# A nanobody against bacterial pyridoxamine 5'-phosphate oxidase

A methionine at the end of a helix marks this site on bacterial pyridoxamine 5'-phosphate oxidase, offering a greasy foothold on a surface rich in charged side chains.

The target sequence: MKLEQYFATTKGTGVMATCDGKGEVNTAIYSRPHVLGKDEVAFIMLDRRSHANLMENQQACYLFLEEGHAYQGLRLYMSFLDENTDQELIRSMSRRPKRPDEGEQEKKFLVRFRVNKVLNLLGGEQKTLE

The starting nanobody: QVQLQESGGGLVQPGGSLRLSCTASESILRLLVMGWYRQISGKERELVARIAISNGVTDYSDSVKGRFTITRDNTKNTVYLQMNSLKRGDTAVYYCNAYAFVRGESESIWGQGTQVTVSS

Modelled complex:
């Protein structure tokens, strides 16, 4: 499957799961990723629990539930690659209003991931990336 | 190294239109943001328009809002700048720009520039 085409044409809700070095799990809502290649994605993250976890444990899973009633979607198993803190670049990639709890100077991270595998939301079928 | 090739510049009368193209030598998915800057003679290079490649979010300078439209075609590795209602003040060298994400840093890539002249 081609992730760029999938996320460009498919709406839904995304949740990123991370854990710290002791295995304490966190989940948070994240919009669809920026697709950078066949197995490479990026997310804009604030310096909060999910980002802090990635600094201790570089594994993440992104669960994406497609809009609708059929329980369709994907799970992306991902490894942290690096991050970019260029605030002007990050701002140019997003037109979303600031969240009510987001400070004007709150630092953002463009976090890049390798997608190691993709499963269907249900049933565990692995998809081949292209 | 990704290279950017601009085309579409030229001479046009006030009120006329031009369409600039910028084609990348590789897939533009890794070029996080692409856009156009211009250098009016005797001034610093300024932003005209930019587009985020993955989601199509755009940003325009105030001086061109409503007259210029930036679009992308990911399958052709190309961004376009449609310039309508051109004014003499739009005369400048227009540069294509892209940012690439390389090892945690932004790398800025520039085209060679194309001249746009608005004159009667």
């Amino acid at each position: 499957m081609k992730l760029e085409q999938y996320f460009a044409t498919t709406k839904g809700t995304g949740v990123m799961a991370t854990c710290d070095g002791k295995g304490e799990v966190n989940t948070a809502i994240y919009s669809r990723p920026h697709v950078l290649g066949k197995d490479e994605v990026a997310f804009i993250m604030l310096d909060r629990r999910s980002h802090a976890n990635l600094m201790e444990n570089q594994q993440a899973c992104y669960l994406f539930l497609e809009e609708g009633h059929a329980y369709q979607g994907l799970r992306l198993y991902m490894s942290f690659l690096d991050e970019n803190t260029d605030q002007e670049l990050i701002r140019s990639m997003s037109r979303r209003p600031k969240r009510p709890d987001e400070g004007e100077q709150e630092k953002k991270f463009l976090v890049r991931f390798r997608v190691n595998k993709v499963l269907n939301l249900l049933g565990g079928e692995q998809k081949t990336l292209e | 190294q990704v290279q950017l090739q601009e085309s579409g510049g030229g001479l046009v009368q006030p009120g006329g239109s031009l369409r600039l193209s910028c084609t990348a030598s590789e897939s533009i998915l890794r070029l996080l943001v692409m856009g156009w800057y211009r250098q009016i003679s005797g001034k610093e290079r300024e932003l005209v328009a930019r587009i985020a490649i993955s989601n199509g979010v755009t940003d325009y300078s105030d001086s061109v809002k409503g007259r210029f439209t930036i679009t992308r075609d990911n399958t052709k590795n190309t961004v376009y700048l449609q310039m309508n209602s051109l004014k003499r003040g739009d005369t400048a060298v227009y540069y294509c720009n892209a940012y690439a994400f390389v090892r945690g840093e932004s790398e800025s890539i520039w085209g060679q520039g194309t001249q746009v002249t608005v004159s009667s």

Nothing here is measured in a lab: the structures are computed, and each effect is judged from the predicted interface.

That methionine is the target's M93. The nanobody's CDR1 covers it and nearby L89, and reaches across to target L36. CDR2 follows the helix into the loop carrying target R95, while CDR3 lies by the acidic stretch from target D82 to D86. Every edit is made in the nanobody, on the best design so far, which I call the template.

## 1. S106→R

Predicted binding by the S106→R mutant trails that of the template. In CDR3, S106 hydrogen-bonds to target D86. Arginine could in principle pair with that carboxylate, but the mutant has no reliable pose. The position may be too close to the target for so long a side chain.

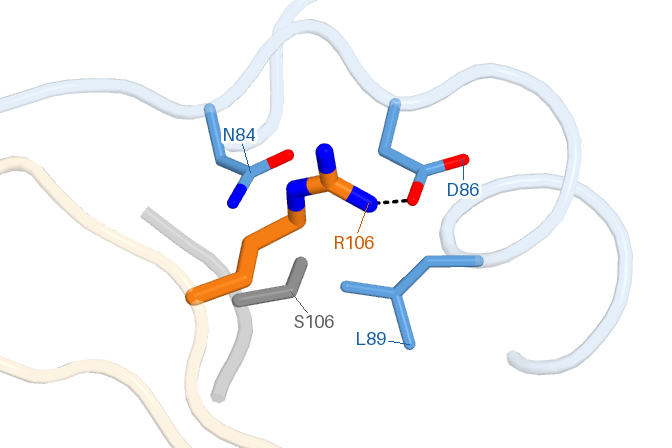
S106→R, with the old side chain in gray, the new one in orange, and target N84, D86 and L89 in blue. In every panel, a dashed line is a polar contact in that particular model; the text counts only contacts that most of the models share.

## 2. L29→K

L29→K gives a worse predicted binder. L29, in CDR1, rests against target E4 and L36. Lysine offers E4 an opposite charge, yet the complex becomes uncertain, which suggests that leucine's nonpolar contact is worth more than a possible salt bridge.

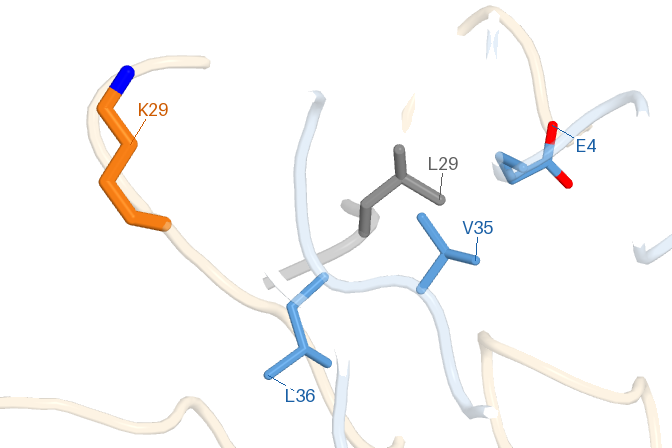
L29→K, laid onto the template's pose, beside target E4, V35 and L36.

## 3. V57→L

With V57→L included, the nanobody is expected to outbind the template. Valine at this CDR2 position meets only target R95, whereas leucine, a carbon longer, lies along M93, S94 and R95. The binder's D59 also gains a salt bridge to R95, so the extra reach seems to seat CDR2 better at the helix end. This mutant becomes the template.

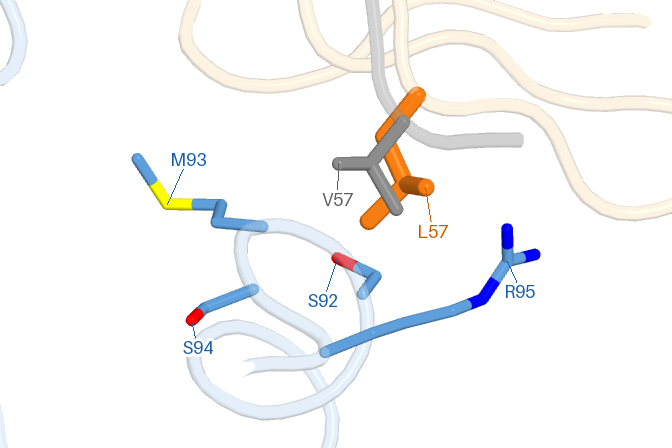
V57→L beside target S92, M93, S94 and R95.

## 4. L57→Y and D59→S

Modelled binding with L57→Y and D59→S falls below the template's. The pair puts a bulky ring where leucine fits against target M93 to R95, and removes the carboxylate that pairs with R95. No convincing pose emerges, and either edit could be responsible.

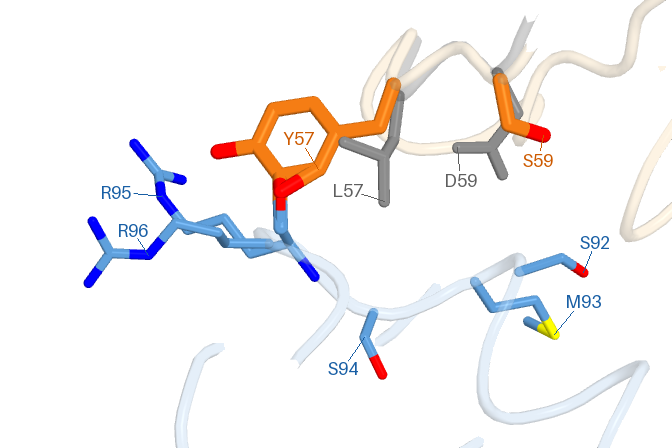
L57→Y and D59→S beside the target stretch from S92 to R96.

## 5. L29→S

L29→S makes a far worse binder in the prediction. Serine is small and polar, with little to replace leucine's surface against target E4 and L36. The mutant cannot be placed with confidence, but lost packing is the likely cost.

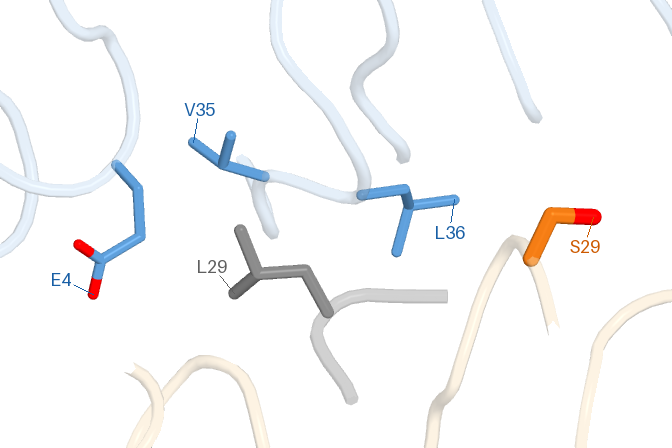
L29→S, superposed on the template's pose, with target E4, V35 and L36.

## 6. R30→T and L57→M

Carrying R30→T and L57→M, the nanobody is expected to underperform the template by a wide margin. R30, in CDR1, starts out paired with target E40 but only grazes L36 in this template. Methionine trades leucine's branched shape against target M93 to R95 for a more flexible chain. With the pose unresolved, I cannot divide the loss between them.

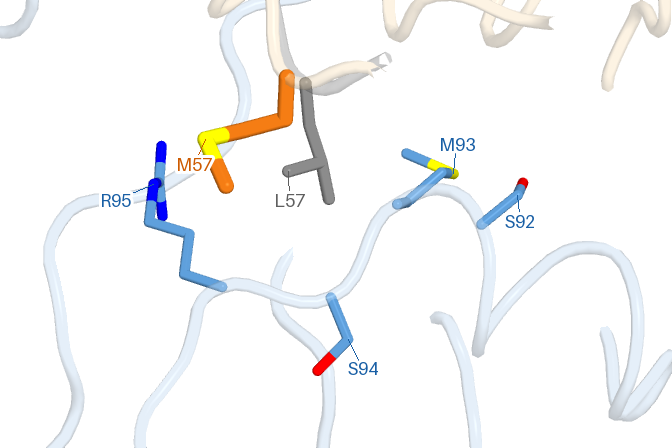
L57→M beside target S92, M93, S94 and R95.

## 7. L57→H and R103→K

Computed binding by the mutant with L57→H and R103→K lags behind the template's. Histidine brings a polar ring to leucine's place against target M93 to R95, while R103, in CDR3, merely brushes target D82 and keeps its charge as lysine. The first is the bigger chemical change, but neither is tested alone and the new contacts are uncertain.

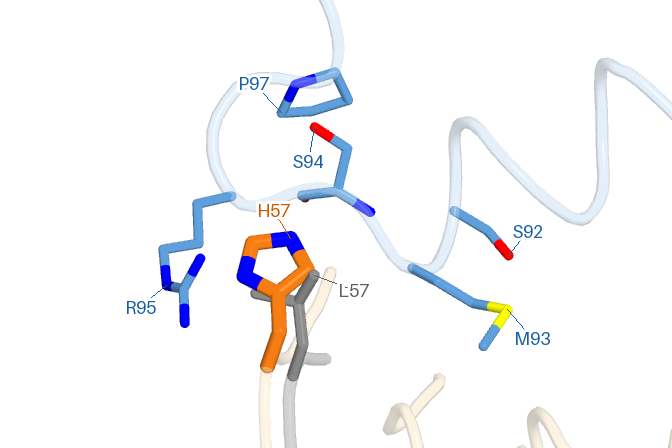
L57→H with target S92 to R95 and P97.

## 8. T58→I and G104→V

T58→I with G104→V yields a much poorer predicted binder. Both original residues hydrogen-bond through their backbones, T58 in CDR2 to target R95 and G104 in CDR3 to target D82. A side-chain edit can disturb such bonds by reshaping the loop, and glycine allows conformations that valine resists. Without a trustworthy pose, that remains a guess.

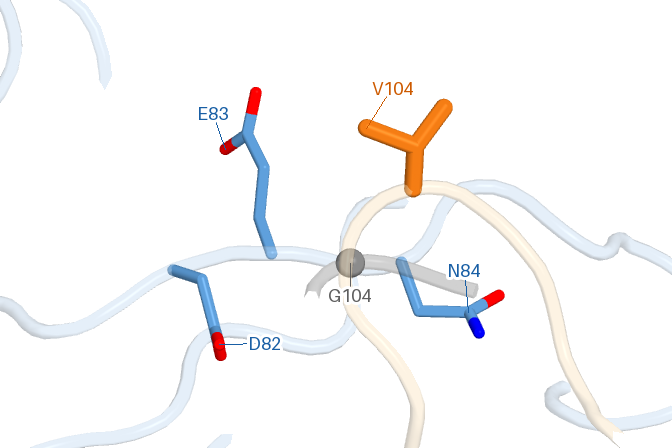
G104→V beside target D82, E83 and N84.

## 9. V33→S and L57→Q

With V33→S and L57→Q in place, binding is predicted to fall far short of the template's. V33, in CDR1, sits against target L89, and L57 against M93 to R95. Both edits put polar groups where hydrocarbon meets the helix or its exit, so either or both could explain why the mutant finds no settled position.

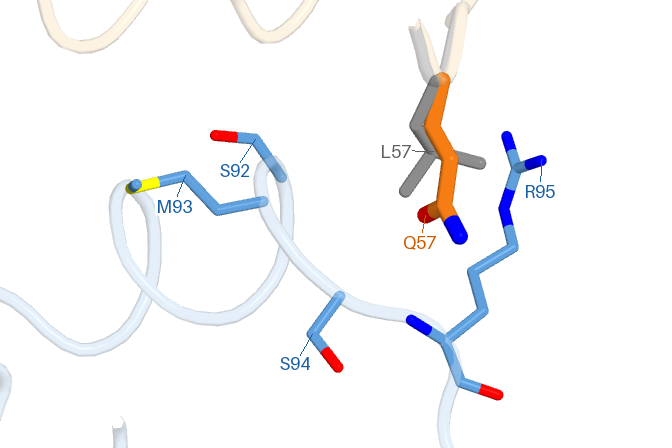
L57→Q, laid onto the template's pose, near target S92 to R95.

## 10. L29→H

Predicted binding by the L29→H mutant is far below the template's. Leucine's contact with target E4 and L36 gives way to an ill-defined complex. Lysine, serine and histidine all lose here, pointing to a need for aliphatic bulk. Lysine may lose least because its methylenes supply some.

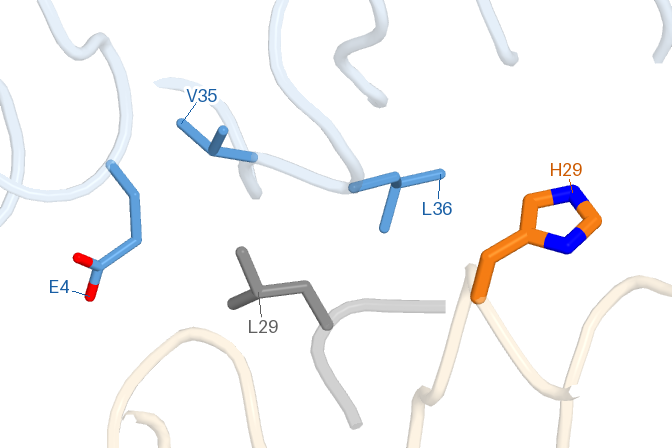
L29→H, overlaid on the template's pose, with target E4, V35 and L36.

## 11. L57→D and F101→Y

L57→D with F101→Y makes a worse binder as modelled. Aspartate puts a short, charged group in leucine's place along target M93 to R95. F101, in CDR3, lies on the strand surface formed by target D82, E83, N84, L110 and R112, where tyrosine's hydroxyl would need room and a partner. No dependable pose shows which matters more.

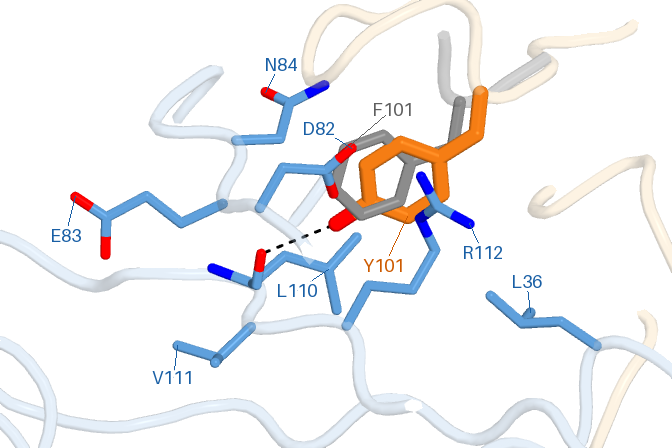
F101→Y among target L36, D82 to N84, and L110 to R112.

## 12. L57→E

With L57→E, the nanobody is expected to bind far more weakly than the template. Target R95 makes an acid look attractive, but it already pairs with the binder's D59. Glutamate probably sacrifices leucine's nonpolar fit along target M93 to R95 while crowding like charges together, though its placement is uncertain.

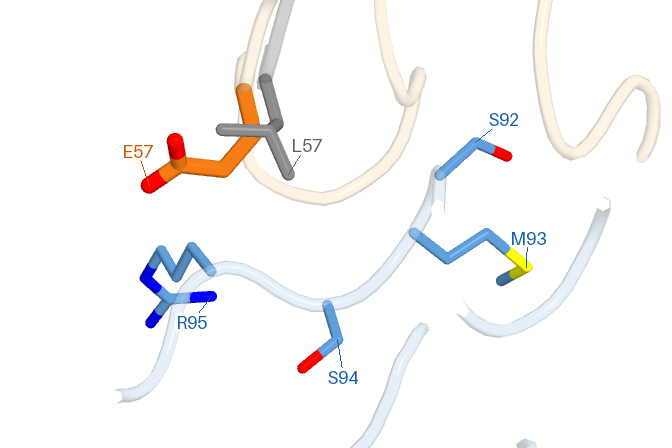
L57→E beside target S92, M93, S94 and R95.

## 13. A52→K

Computed binding by the A52→K mutant drops far below the template's. A52, in CDR2, makes only glancing contact with target S92 and M93, but light contact need not mean spare room. The mutant has no clear docking position, plausibly because a long, charged side chain cannot fit against the helix.

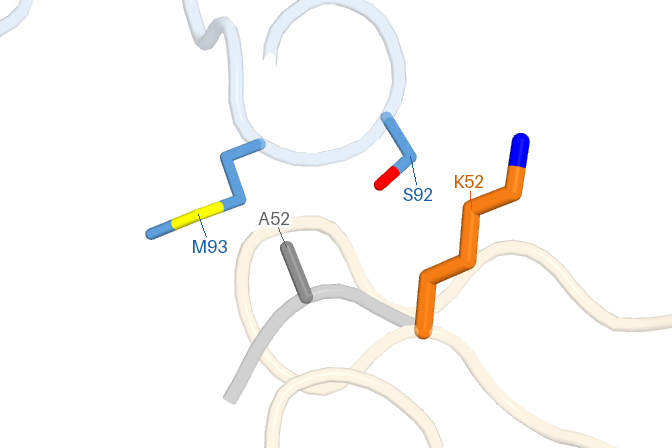
A52→K beside target S92 and M93.

## 14. F101→M and E105→V

F101→M with E105→V gives a better predicted binder. M101 keeps phenylalanine's contacts with target N84 and R112 but not those with D82, E83 and L110, and binder position 105 just skims N84 before and after. Elsewhere, the binder's L32 gains packing against target L36, and its G104 a backbone hydrogen bond to target N84.

A flexible methionine may let CDR3 settle, and dropping a glutamate may ease repulsion from this acidic stretch. Neither edit can be credited alone, and both pass into the new template.

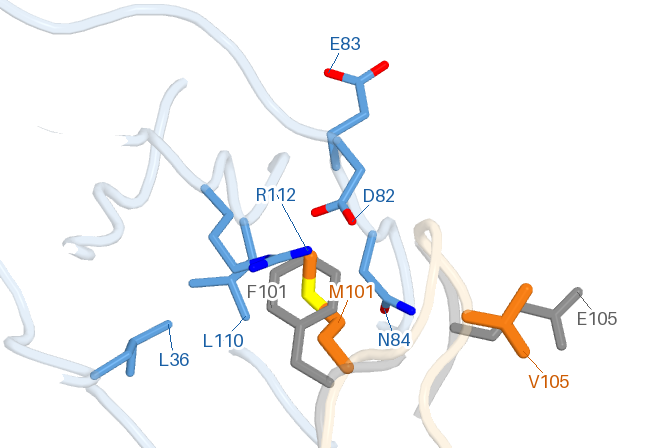
F101→M and E105→V with target L36, D82 to N84, L110 and R112.

## 15. R30→F and L57→W

With R30→F and L57→W included, the nanobody is predicted to lose heavily to the template. Large aromatics replace an arginine that hardly reaches target L36 and a leucine that fits along M93 to R95. Crowding at either position is plausible, but the complex is too uncertain to show it.

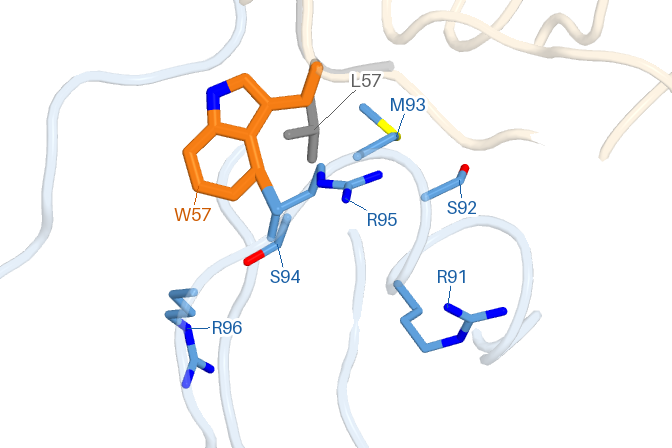
L57→W beside the target stretch from R91 to R96.

## 16. Y99→R

Predicted binding by the Y99→R mutant surpasses that of the template. Y99, in CDR3, leans on target L89. Arginine preserves that contact and adds a salt bridge to target D86, its long stem and charged tip apparently suiting a spot where a leucine adjoins an acid. Arginine at binder position 106, near the same aspartate, loses ground, so placement seems to matter as well as charge. Y99→R joins the template.

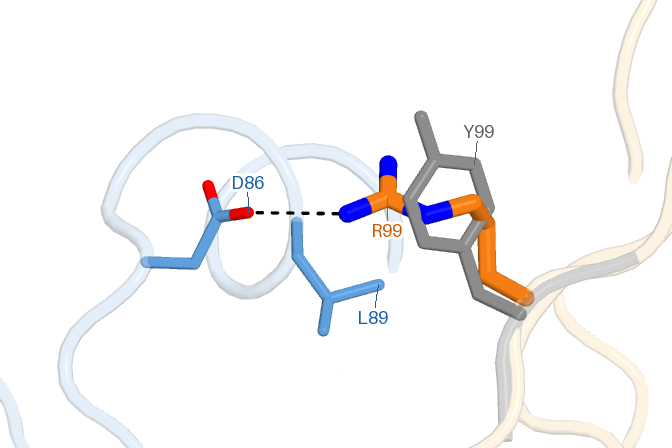
Y99→R beside target D86 and L89.

## 17. L57→I

L57→I leaves predicted binding about the same. Isoleucine still meets target S94 and R95 but loses M93, and the salt bridge from binder D59 to R95 disappears. The contacts do not explain why those losses cost so little. The template keeps leucine.

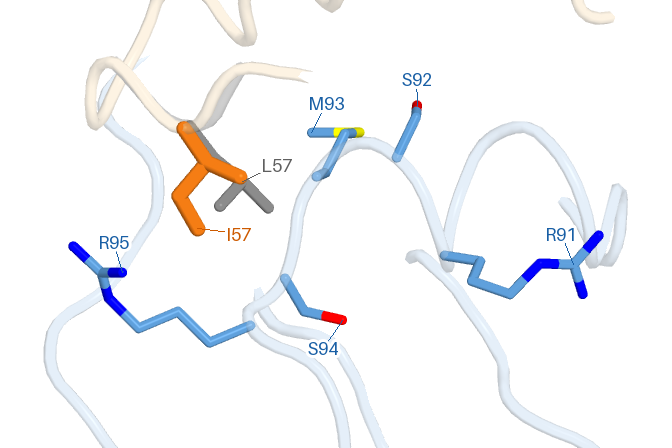
L57→I beside the target stretch from R91 to R95.

## What the target wants

The best design carries V57→L, Y99→R, F101→M and E105→V. It is predicted to bind far better than the starting nanobody, with moderate confidence in the modelled interface.

Its sequence: QVQLQESGGGLVQPGGSLRLSCTASESILRLLVMGWYRQISGKERELVARIAISNGLTDYSDSVKGRFTITRDNTKNTVYLQMNSLKRGDTAVYYCNARAMVRGVSESIWGQGTQVTVSS

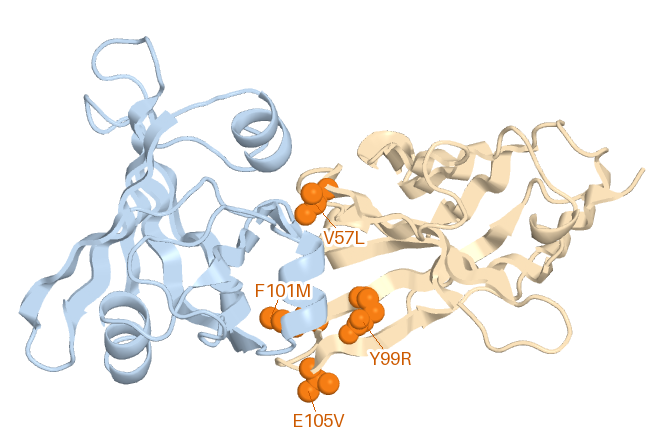
The final complex, with the target in pale blue, the binder in pale orange, and the side chains that differ from the start as orange spheres.

The predictions favor medium-sized aliphatic side chains over the target's nonpolar patches. Binder L29 covers target E4 and L36, binder L32 spans L36, L89, M93 and L110, and leucine or isoleucine at 57 follows the loop beyond the helix. In CDR3 they favor M101 together with V105. In the final model, that methionine reaches target D82 to N84, L110 and R112.

Around this packing, the favored design matches the target's polar groups. Binder R99 and S106 engage target D86, binder R50 pairs with target E88, and binder D59 with target R95, though that last bridge appears dispensable. The binder's S54, N55 and G104 add hydrogen bonds. L32, R50, S54 and N55 are never edited, so their importance rests on the modelled contacts alone.

The predictions argue against polar side chains at binder position 29, glutamate at 57, and long basic residues in place of the small A52 and S106. Aromatics and other polar residues at 57, and valine at 104, also look unfavorable, though they appear only alongside other edits. A new charge fares best where it reaches a partner while preserving the packing already there.